# Substitutions in an antibody Fv against Rhodobacterales methyltransferase type 11

Target sequence: MSDPYFDKVYKARTDEETRDLYDAWAKTYDAAVEGEGYATPRRCAEALHAFMPDTTAPILDFGCGTGLSGLALRLAGFTTIDGVDLSPGMLERARERQTYRNLSRIGTDDPLPEGYAAIAAIGVIGAGAAPLNALERIFDALDAGAMCVFSFNDHTLEDPEFEALVDRRIADGSLTRLFQEHGPHLPGKDIGSTVYVVEKK

Starting Fv, numbered sequentially along each chain: VH: QVQLLESGAELARPGASVKLSCKASGYTFTSAWMQWVRQRPGQGLEWIGAILPSTGVTRYSQKFKGKATLTADTSSSTASMQLSSLASEDSAVYYCARTHGPDHYWGQGTSVTVSS VL: DIQMTQSPSSLSASLGGKVTITCKANQDIRNFVAWYQHKPGKGPRLLIYYTSNLKSGISSRFSGSGSGRDYSFSISNLEPEDAATYYCLQNFRFPLTFGGGTKLEIK

Predicted starting complex, target first:
Amino acid sequence: MSDPYFDKVYKARTDEETRDLYDAWAKTYDAAVEGEGYATPRRCAEALHAFMPDTTAPILDFGCGTGLSGLALRLAGFTTIDGVDLSPGMLERARERQTYRNLSRIGTDDPLPEGYAAIAAIGVIGAGAAPLNALERIFDALDAGAMCVFSFNDHTLEDPEFEALVDRRIADGSLTRLFQEHGPHLPGKDIGSTVYVVEKK
Amino acid sequence: QVQLLESGAELARPGASVKLSCKASGYTFTSAWMQWVRQRPGQGLEWIGAILPSTGVTRYSQKFKGKATLTADTSSSTASMQLSSLASEDSAVYYCARTHGPDHYWGQGTSVTVSS
Amino acid sequence: DIQMTQSPSSLSASLGGKVTITCKANQDIRNFVAWYQHKPGKGPRLLIYYTSNLKSGISSRFSGSGSGRDYSFSISNLEPEDAATYYCLQNFRFPLTFGGGTKLEIK
């Protein structure tokens, strides 16, 4: 029923540990998250769609994993989706979906690609995944007028610094908050998430 | 094949309301914006608003706030626009349009005539 | 709200010729421009999306370009069926806004 990788992913603390864990998980990941009712990709894609009238615009799916987030973006109508991830095993699975225009590997300190109308960071920021500074790098990489959709699951929300970063960027005027809503993440494990959409000024 | 079938022509008195419908088929109704656009005689196209049926989110041109009300019924795959407090300026052809990535499909247009 | 100023409002051109229509936004719209053809008695038809992408099934005689606030649309090798009214549309932000339109007549 529960995949043992869930508990391990929330305990991984280094990029090497995270990469190795996701590579091992890649073969069974979709079945494991589907079995827990994984809701955040759909919630993020719909939230972004509500603020983007033209879904042909290029979207970067940051931390795309096996491509569930890209599939959710595709189902919401986005047709030009590039994906990046740390894990070669995840990228191989994402490629099989044929959802993405381009897929490439990105390391923790690699520069983010530019020129996207939006960056999605769906289920990738916080415990067991990318650290807080990855989100700040995403915000800095946005062009003026570009958007970011992202989520913090309940484990991530236990650390107030994640939402504090977002609050600081809104308060200093570099971002506008368009959407914020808590809701289902992995309801089979009773885990929620907060979905944000922001616009870079 | 995507199809949008708009309701038939309307003749209305000033001050009345009418409800135009747009029945969709051939695609997943909930996944795409349904747009509403009008053209008055001798004038250009005017964007009225849009509804996203999956969430019920609506967007309106400022000019049409209070004039137009957009709804969607997912069980019948039908988007509707109610026009209230009709005036002669509201006489126009009204289009619904579904937009999904590069695929844009338009209804045939519904004529609304407001006369005393 | 974003305003789109479309020029010219009308024009005439000869068969086989080329025309160019422009739209200027009152702010940077980051290439979020679509171009539509509209003929009486029919619904509008999408030709170009996201500044320069040709809609599948549309002739390569149609093209679009631009950036920032300034966008252009061209029809080359004009044919009789190109007589229509053409509109730009910004779809960067809600509310969406059309340009005023350009009526093209073929001599």
């Amino acid at each position: 029923m529960s995949d043992p990788y869930f508990d391990k992913v929330y305990k991984a603390r280094t990029d090497e540990e995270t990469r190795d864990l996701y590579d091992a998980w890649a073969k069974t990941y979709d079945a494991a998250v589907e079995g827990e009712g994984y809701a955040t990709p759909r919630r993020c894609a719909e939230a972004l769609h509500a603020f983007m009238p033209d879904t042909t615009a290029p979207i970067l799916d940051f931390g795309c994993g096996t491509g569930l987030s890209g599939l959710a973006l595709r189902l919401a109508g986005f047709t030009t989706i590039d994906g990046v991830d740390l894990s070669p095993g995840m990228l191989e699975r994402a490629r099989e979906r044929q959802t993405y225009r381009n897929l490439s590997r990105i390391g923790t300190d690699d520069p983010l690609p530019e020129g996207y109308a939006a960056i999605a960071a769906i289920g990738v920021i916080g415990a067991g995944a990318a650290p807080l500074n990855a989100l700040e790098r995403i915000f800095d990489a946005l062009d003026a007028g570009a958007m970011c959709v992202f989520s913090f699951n309940d484990h991530t929300l236990e650390d107030p610094e994640f939402e504090a970063l977002v609050d600081r960027r809104i308060a200093d005027g570099s971002l506008t908050r368009l959407f914020q809503e808590h809701g289902p993440h992995l309801p089979g494990k009773d885990i929620g998430s907060t979905v944000y959409v922001v616009e870079k000024k | 094949q995507v199809q949008l079938l708009e309701s038939g022509a309307e003749l209305a008195r000033p001050g009345a309301s009418v409800k135009l419908s747009c029945k969709a088929s051939g695609y997943t109704f909930t996944s795409a914006w349904m747009q509403w656009v009008r053209q008055r005689p001798g004038q250009g196209l005017e964007w009225i608003g849009a509804i996203l049926p999956s969430t019920g989110v609506t967007r309106y041109s400022q000019k049409f706030k209070g004039k137009a009300t957009l709804t969607a019924d997912t069980s019948s795959s039908t988007a509707s626009m109610q026009l209230s407090s009709l005036a002669s300026e509201d006489s126009a052809v009204y289009y619904c349009a579904r937009t999904h990535g590069p695929d844009h499909y338009w209804g045939q247009g519904t004529s609304v005539t407001v006369s005393s | 709200d974003i305003q789109m100023t479309q020029s010219p409002s009308s024009l005439s051109a000869s068969l086989g010729g080329k025309v160019t229509i422009t739209c200027k936004a009152n702010q940077d719209i980051r290439n979020f421009v679509a171009w539509y053809q509209h003929k009486p008695g029919k619904g509008p038809r999408l030709l170009i999306y996201y500044t320069s992408n040709l809609k599948s099934g549309i002739s390569s005689r149609f093209s679009g370009s631009g950036s920032g606030r300034d966008y252009s649309f061209s029809i080359s090798n004009l044919e009789p069926e190109d007589a229509a009214t053409y509109y730009c549309l910004q779809n960067f932000r809600f509310p969406l806004t059309f340009g005023g339109g350009t009526k093209l007549e073929i001599k």

All structures and binding outcomes here were computed, and none was measured.

## Light-chain F32L/Y49P

Computationally, the candidate carrying light-chain F32L/Y49P bound far less favorably than the working design, at this point the starting Fv. F32 in CDR-L1 had rested against target D54, A57 and A117, and framework Y49 against target T56. No reliable pose emerged. Lost aromatic surface or proline's backbone constraint could have been responsible, and the pair was dropped.

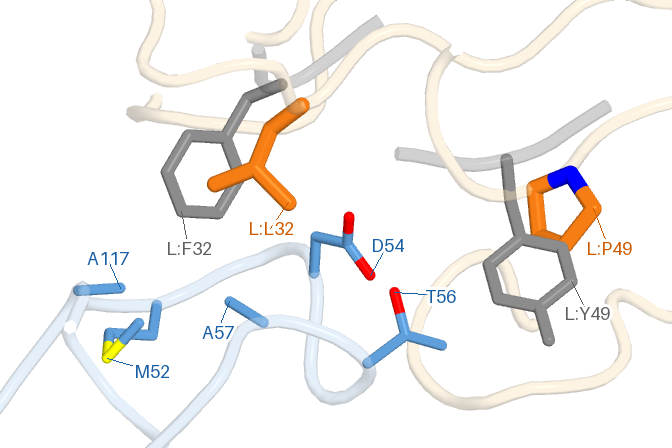
Light-chain F32L/Y49P overlaid on the earlier pose near target D54, T56, A57 and A117, with old side chains gray, new ones orange and target residues blue. Each close-up shows one of several predicted models, with close polar atoms joined by dashes; some don't hold up in repeat predictions, and the text doesn't count them.

## Light-chain R93W/L96I

Versus the working design, light-chain R93W/L96I was predicted to bind far worse. In CDR-L3, R93 had formed a salt bridge with target E199, hydrogen-bonded to the G145 backbone and lain against M147, while L96 touched target P53. The candidate could not be placed with confidence and was discarded. Tryptophan's bulk or isoleucine's branching may have fitted poorly, but their effects were not separated.

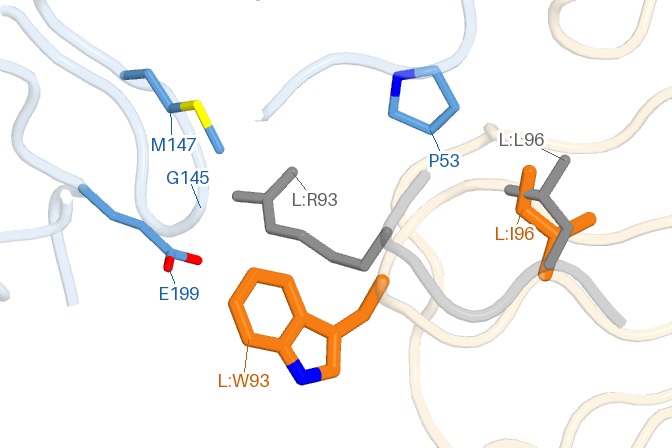
Light-chain R93W/L96I overlaid on the earlier pose beside target P53, G145, M147 and E199.

## Heavy-chain L52H

Predicted binding after heavy-chain L52H was much worse than that of the working design. This CDR-H2 leucine had sat against H49 on a target helix, and histidine left no dependable pose. A rigid, polar ring was probably a poor match for a spot that suited an aliphatic side chain, so leucine stayed.

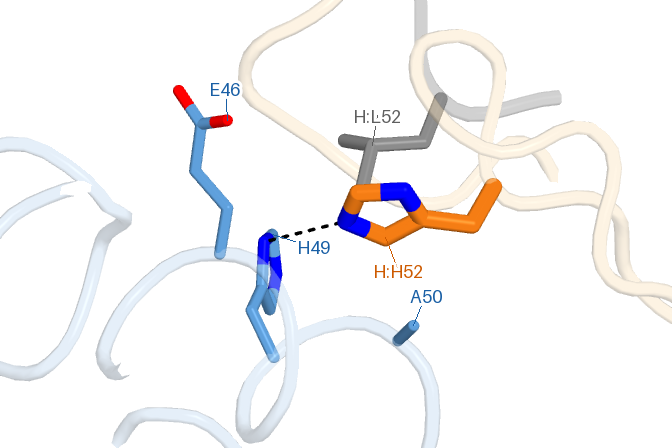
Heavy-chain L52H beside target E46, H49 and A50.

## Light-chain F94N

With light-chain F94N engineered in, the Fv was expected to be a looser partner for the target. Asparagine kept this CDR-L3 position's contact with target P53 and added a hydrogen bond to the A50 backbone, but the pose moved. Heavy-chain W33 and R59 lost target A50, and heavy-chain L52 lost H49. New contacts with target E46 and A76 apparently did not compensate, and phenylalanine was retained.

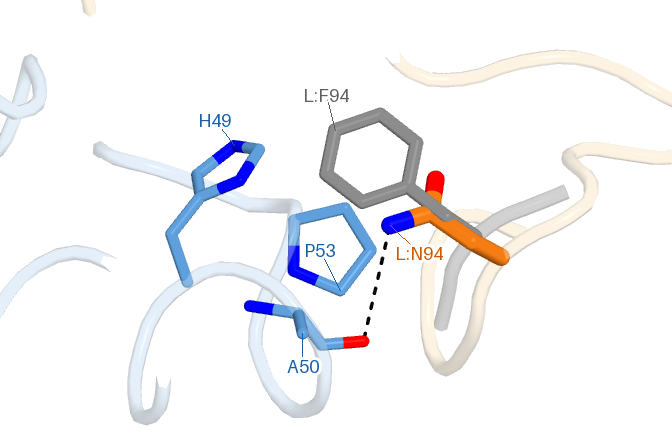
Light-chain F94N near target H49, A50 and P53, with the old binder overlaid on the new pose.

## Light-chain Y49D

With light-chain Y49D in place, modelled binding was far weaker than for the working design, and no credible pose was found. Like proline earlier, aspartate removed the ring that had covered target T56, suggesting that this framework position needed a broad packing surface. The substitution was rejected.

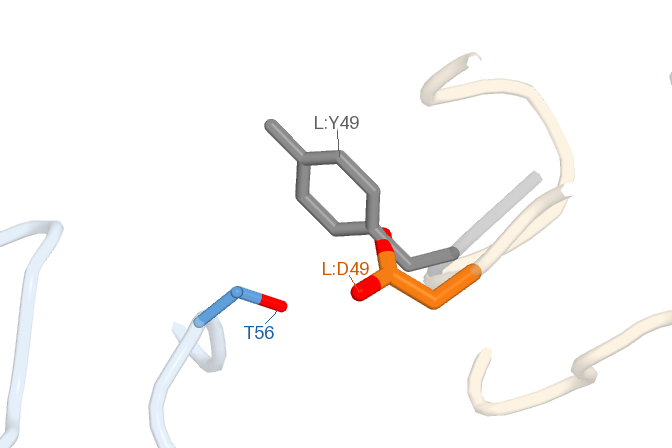
Light-chain Y49D beside target T56.

## Heavy-chain S31E

Computationally, the heavy-chain S31E candidate bound less favorably than the working design. The CDR-H1 serine had only grazed target H49, L75 and A76, and glutamate grazed just H49 and A76. The pose shifted: light-chain N91 gained a hydrogen bond to target D54, but heavy-chain P102 lost target T56 and light-chain Y50 lost P58. The longer, charged side chain may have nudged the Fv off that loop, and serine was kept.

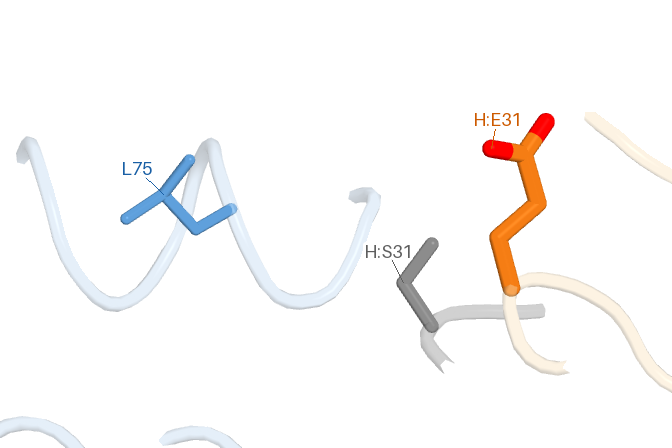
Heavy-chain S31E beside target L75.

## Light-chain Y50N

Versus the working design, light-chain Y50N was predicted to bind much worse. The CDR-L2 tyrosine had leaned on target P58, and the candidate had no trustworthy pose. Aromatic rings pair well with proline, and a small amide probably could not supply that surface. Tyrosine remained.

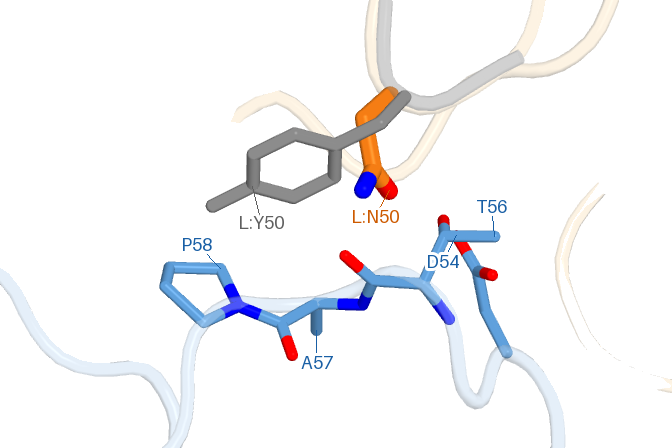
Light-chain Y50N overlaid on the earlier pose near target D54, T56, A57 and P58.

## Heavy-chain T55I and light-chain N91A

Predicted binding after heavy-chain T55I and light-chain N91A was better than that of the working design. Isoleucine in CDR-H2 kept threonine's contact with target E46, while alanine in CDR-L3 largely withdrew from target P53 and D54. In CDR-H3, heavy-chain H100 and P102 newly reached target G77 and T79. More nonpolar surface against the glutamate's carbon chain, or more room beside the loop, may have helped. Neither substitution was tested alone, and both entered the working design.

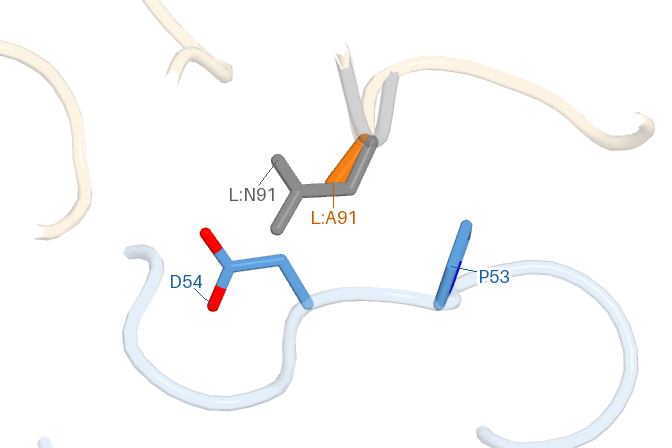
Light-chain N91A near target P53 and D54, with the old binder overlaid on the new pose.

## Heavy-chain F29L

Introducing heavy-chain F29L was expected to make the Fv a tighter partner. Neither residue at this CDR-H1 position made steady target contact. However, heavy-chain Y27 gained contact with target R19, and heavy-chain S31 and H100 gained hydrogen bonds to the backbones of target L75 and G77, respectively. The smaller side chain may have let CDR-H1 settle differently. F29L joined the working design.

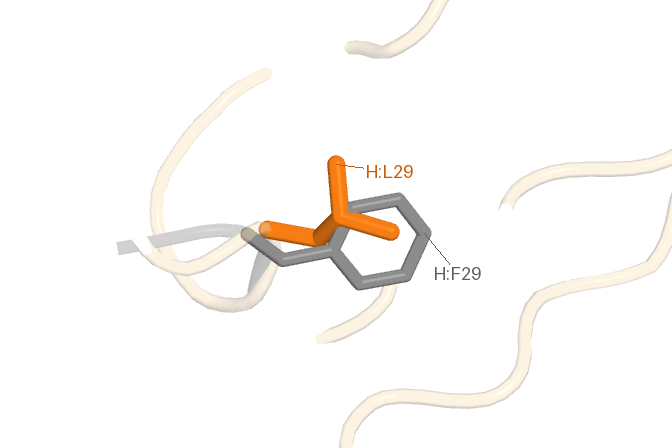
Heavy-chain F29L, with no target residue close enough to be drawn.

## Heavy-chain V57I

With heavy-chain V57I in place, modelled binding was about the same as for the working design. The CDR-H2 valine had brushed target A50, whereas isoleucine made no persistent contact. The heavy-chain S31 backbone gained a hydrogen bond to target H49, and heavy-chain H100 lost one to the target L75 backbone. The extra carbon seemed to offer nothing, so valine stayed.

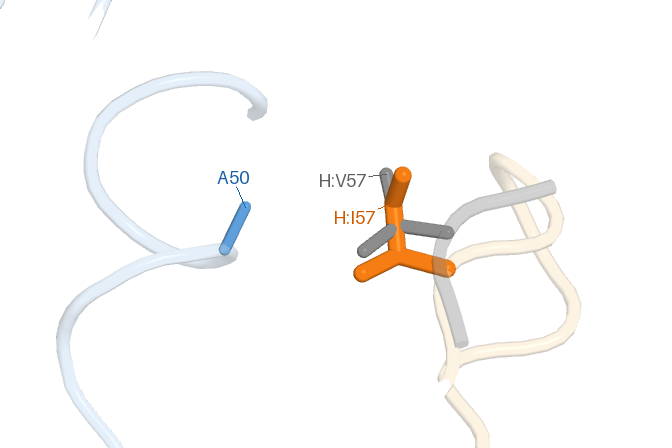
Heavy-chain V57I beside target A50.

## Light-chain R93V

Computationally, the light-chain R93V candidate bound comparably to the working design. Valine gave up arginine's contacts with target G145, M147 and E199 and only skimmed P53, while heavy-chain S31 traded its hydrogen bond to the target L75 backbone for one to H49. The salt bridge thus appeared dispensable, making its loss an unlikely sole explanation for the R93W/L96I result. R93V was not carried forward.

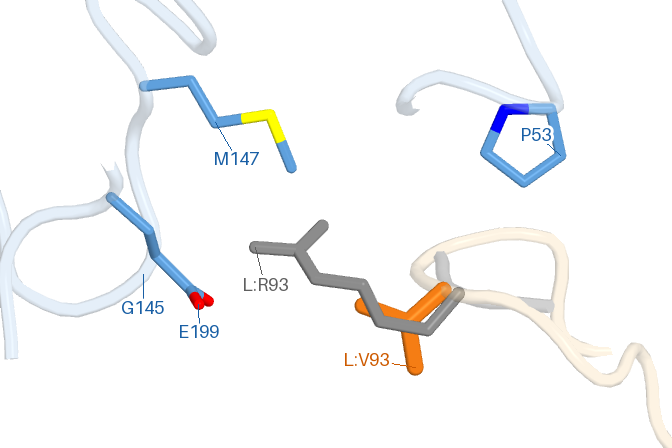
Light-chain R93V near target P53, G145, M147 and E199.

## Heavy-chain P53M

Versus the working design, heavy-chain P53M was predicted to bind better. Neither residue at this CDR-H2 position held a target contact. Heavy-chain S31 switched its hydrogen bond from the target L75 backbone to H49, and light-chain F32 lost contact with target M52. The same switch had accompanied R93V without benefit, so the contacts did not explain the gain. Removing proline may have relaxed CDR-H2. P53M was added to the working design.

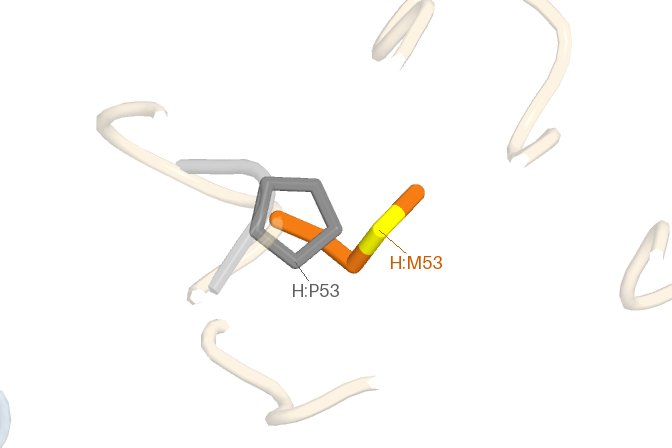
Heavy-chain P53M, with no target residue near enough to be shown.

## Heavy-chain L52F

Predicted binding after heavy-chain L52F was far worse than that of the working design. Leucine by then touched both target H49 and A50, whereas phenylalanine touched E46 and H49. Across the interface, light-chain R30 lost its hydrogen bond to the target Y116 backbone, and light-chain F92 lost target G145. Although nonpolar, the ring was probably too bulky to sit as leucine had, and it was rejected.

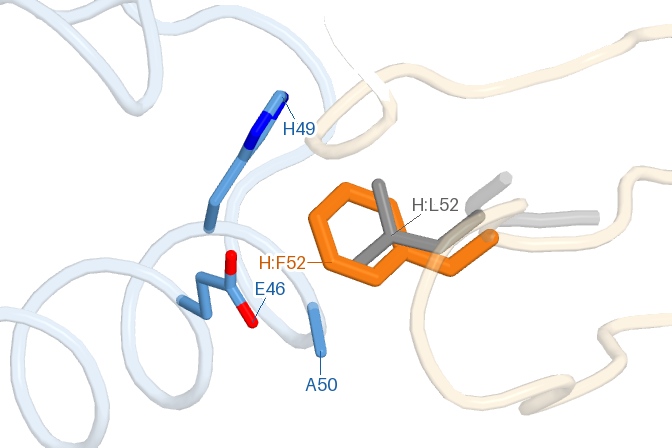
Heavy-chain L52F beside target E46, H49 and A50.

## Heavy-chain L52Y and light-chain F32Y

With heavy-chain L52Y and light-chain F32Y engineered in, the Fv was expected to be a much looser partner. Heavy-chain Y52 touched and hydrogen-bonded to target H49 but lost A50. Light-chain Y32 kept phenylalanine's contacts with target D54, A57 and A117. The earlier results with rings made L52Y the likelier cause, though a cost from F32Y could not be excluded. Neither was kept.

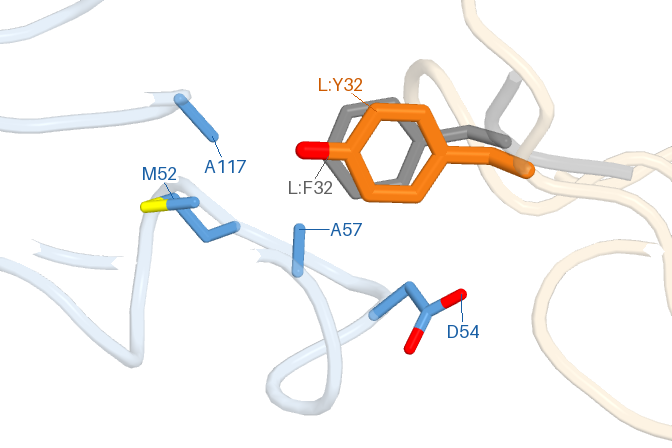
Light-chain F32Y near target M52, D54, A57 and A117.

## Heavy-chain L52V

With heavy-chain L52V in place, modelled binding was weaker than for the working design. Valine retained target H49 but no longer reached A50. Heavy-chain S31 and S54 lost their hydrogen bonds to target E46, and S31 exchanged H49 for the target L75 backbone. Valine cost less than the rings had, but seemed too short to seat the heavy chain against this helix. Leucine stayed.

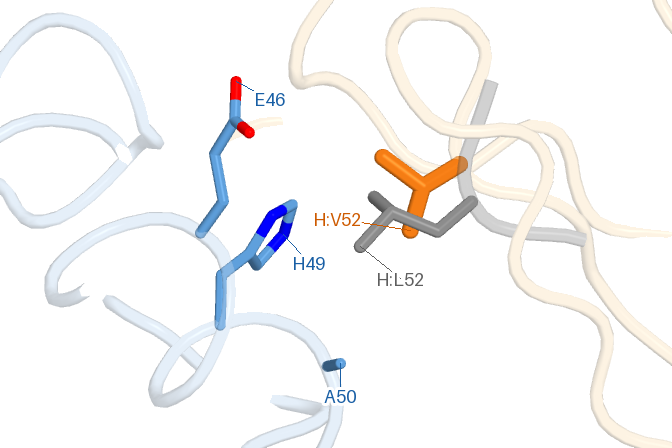
Heavy-chain L52V beside target E46, H49 and A50.

## Heavy-chain H100Q/D103G

Computationally, the heavy-chain H100Q/D103G candidate bound on a par with the working design. In CDR-H3, H100 had touched target Y22, A76 and G77 and hydrogen-bonded to the L75 and G77 backbones, while D103 had grazed target T18. Neither replacement made lasting contact. Heavy-chain P102 moved from target T56 to T18 and Y22, and heavy-chain W33 gained a hydrogen bond to the target H49 backbone, though light-chain R30 lost its bond to Y116. The rearrangement may have offset the losses. The pair was not adopted.

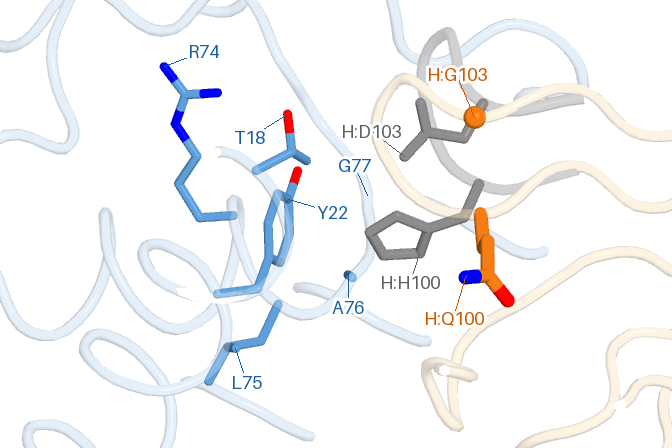
Heavy-chain H100Q/D103G near target T18, Y22, L75, A76 and G77.

## The resulting design and the target's preferences

The best design carried heavy-chain F29L/P53M/T55I and light-chain N91A. It was predicted to bind far better than the starting Fv, with a confidently modelled interface.

Final sequence: VH: QVQLLESGAELARPGASVKLSCKASGYTLTSAWMQWVRQRPGQGLEWIGAILMSIGVTRYSQKFKGKATLTADTSSSTASMQLSSLASEDSAVYYCARTHGPDHYWGQGTSVTVSS VL: DIQMTQSPSSLSASLGGKVTITCKANQDIRNFVAWYQHKPGKGPRLLIYYTSNLKSGISSRFSGSGSGRDYSFSISNLEPEDAATYYCLQAFRFPLTFGGGTKLEIK

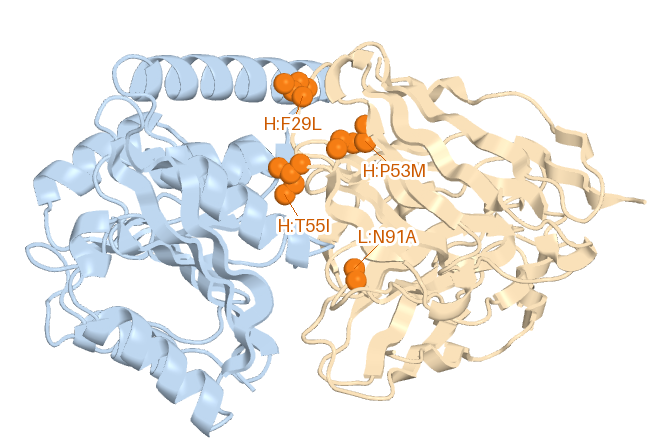
The final complex, with the target pale blue, the binder pale orange and side chains that differ from the start as orange spheres.

At the target helix bearing E46, H49 and A50, the predictions favored a medium-sized aliphatic side chain at heavy-chain 52, where leucine outperformed both rings and the shorter valine. Around it, heavy-chain S31 and S54 hydrogen-bonded to the helix, I55 lay against it, and W33 and R59 did both. Serine was preferred to glutamate at heavy-chain 31.

Along the target loop from P53 to P58, the predictions favored light-chain aromatics: Y49 on T56, Y50 on P58 and F94 on P53. Small polar replacements at these positions were best avoided, even when they added a hydrogen bond. Light-chain F32 and L96 also lined this loop, but were never changed alone.

The contacts of light-chain R93 and heavy-chain H100 looked extensive yet could be given up with little predicted change. The computed gains came from the paired heavy-chain T55I and light-chain N91A, and from leucine at heavy-chain 29 and methionine at heavy-chain 53, neither of which steadily touched the target. Overall, the predictions favored preserving the leucine and aromatic contacts while adjusting the loop residues around and behind them.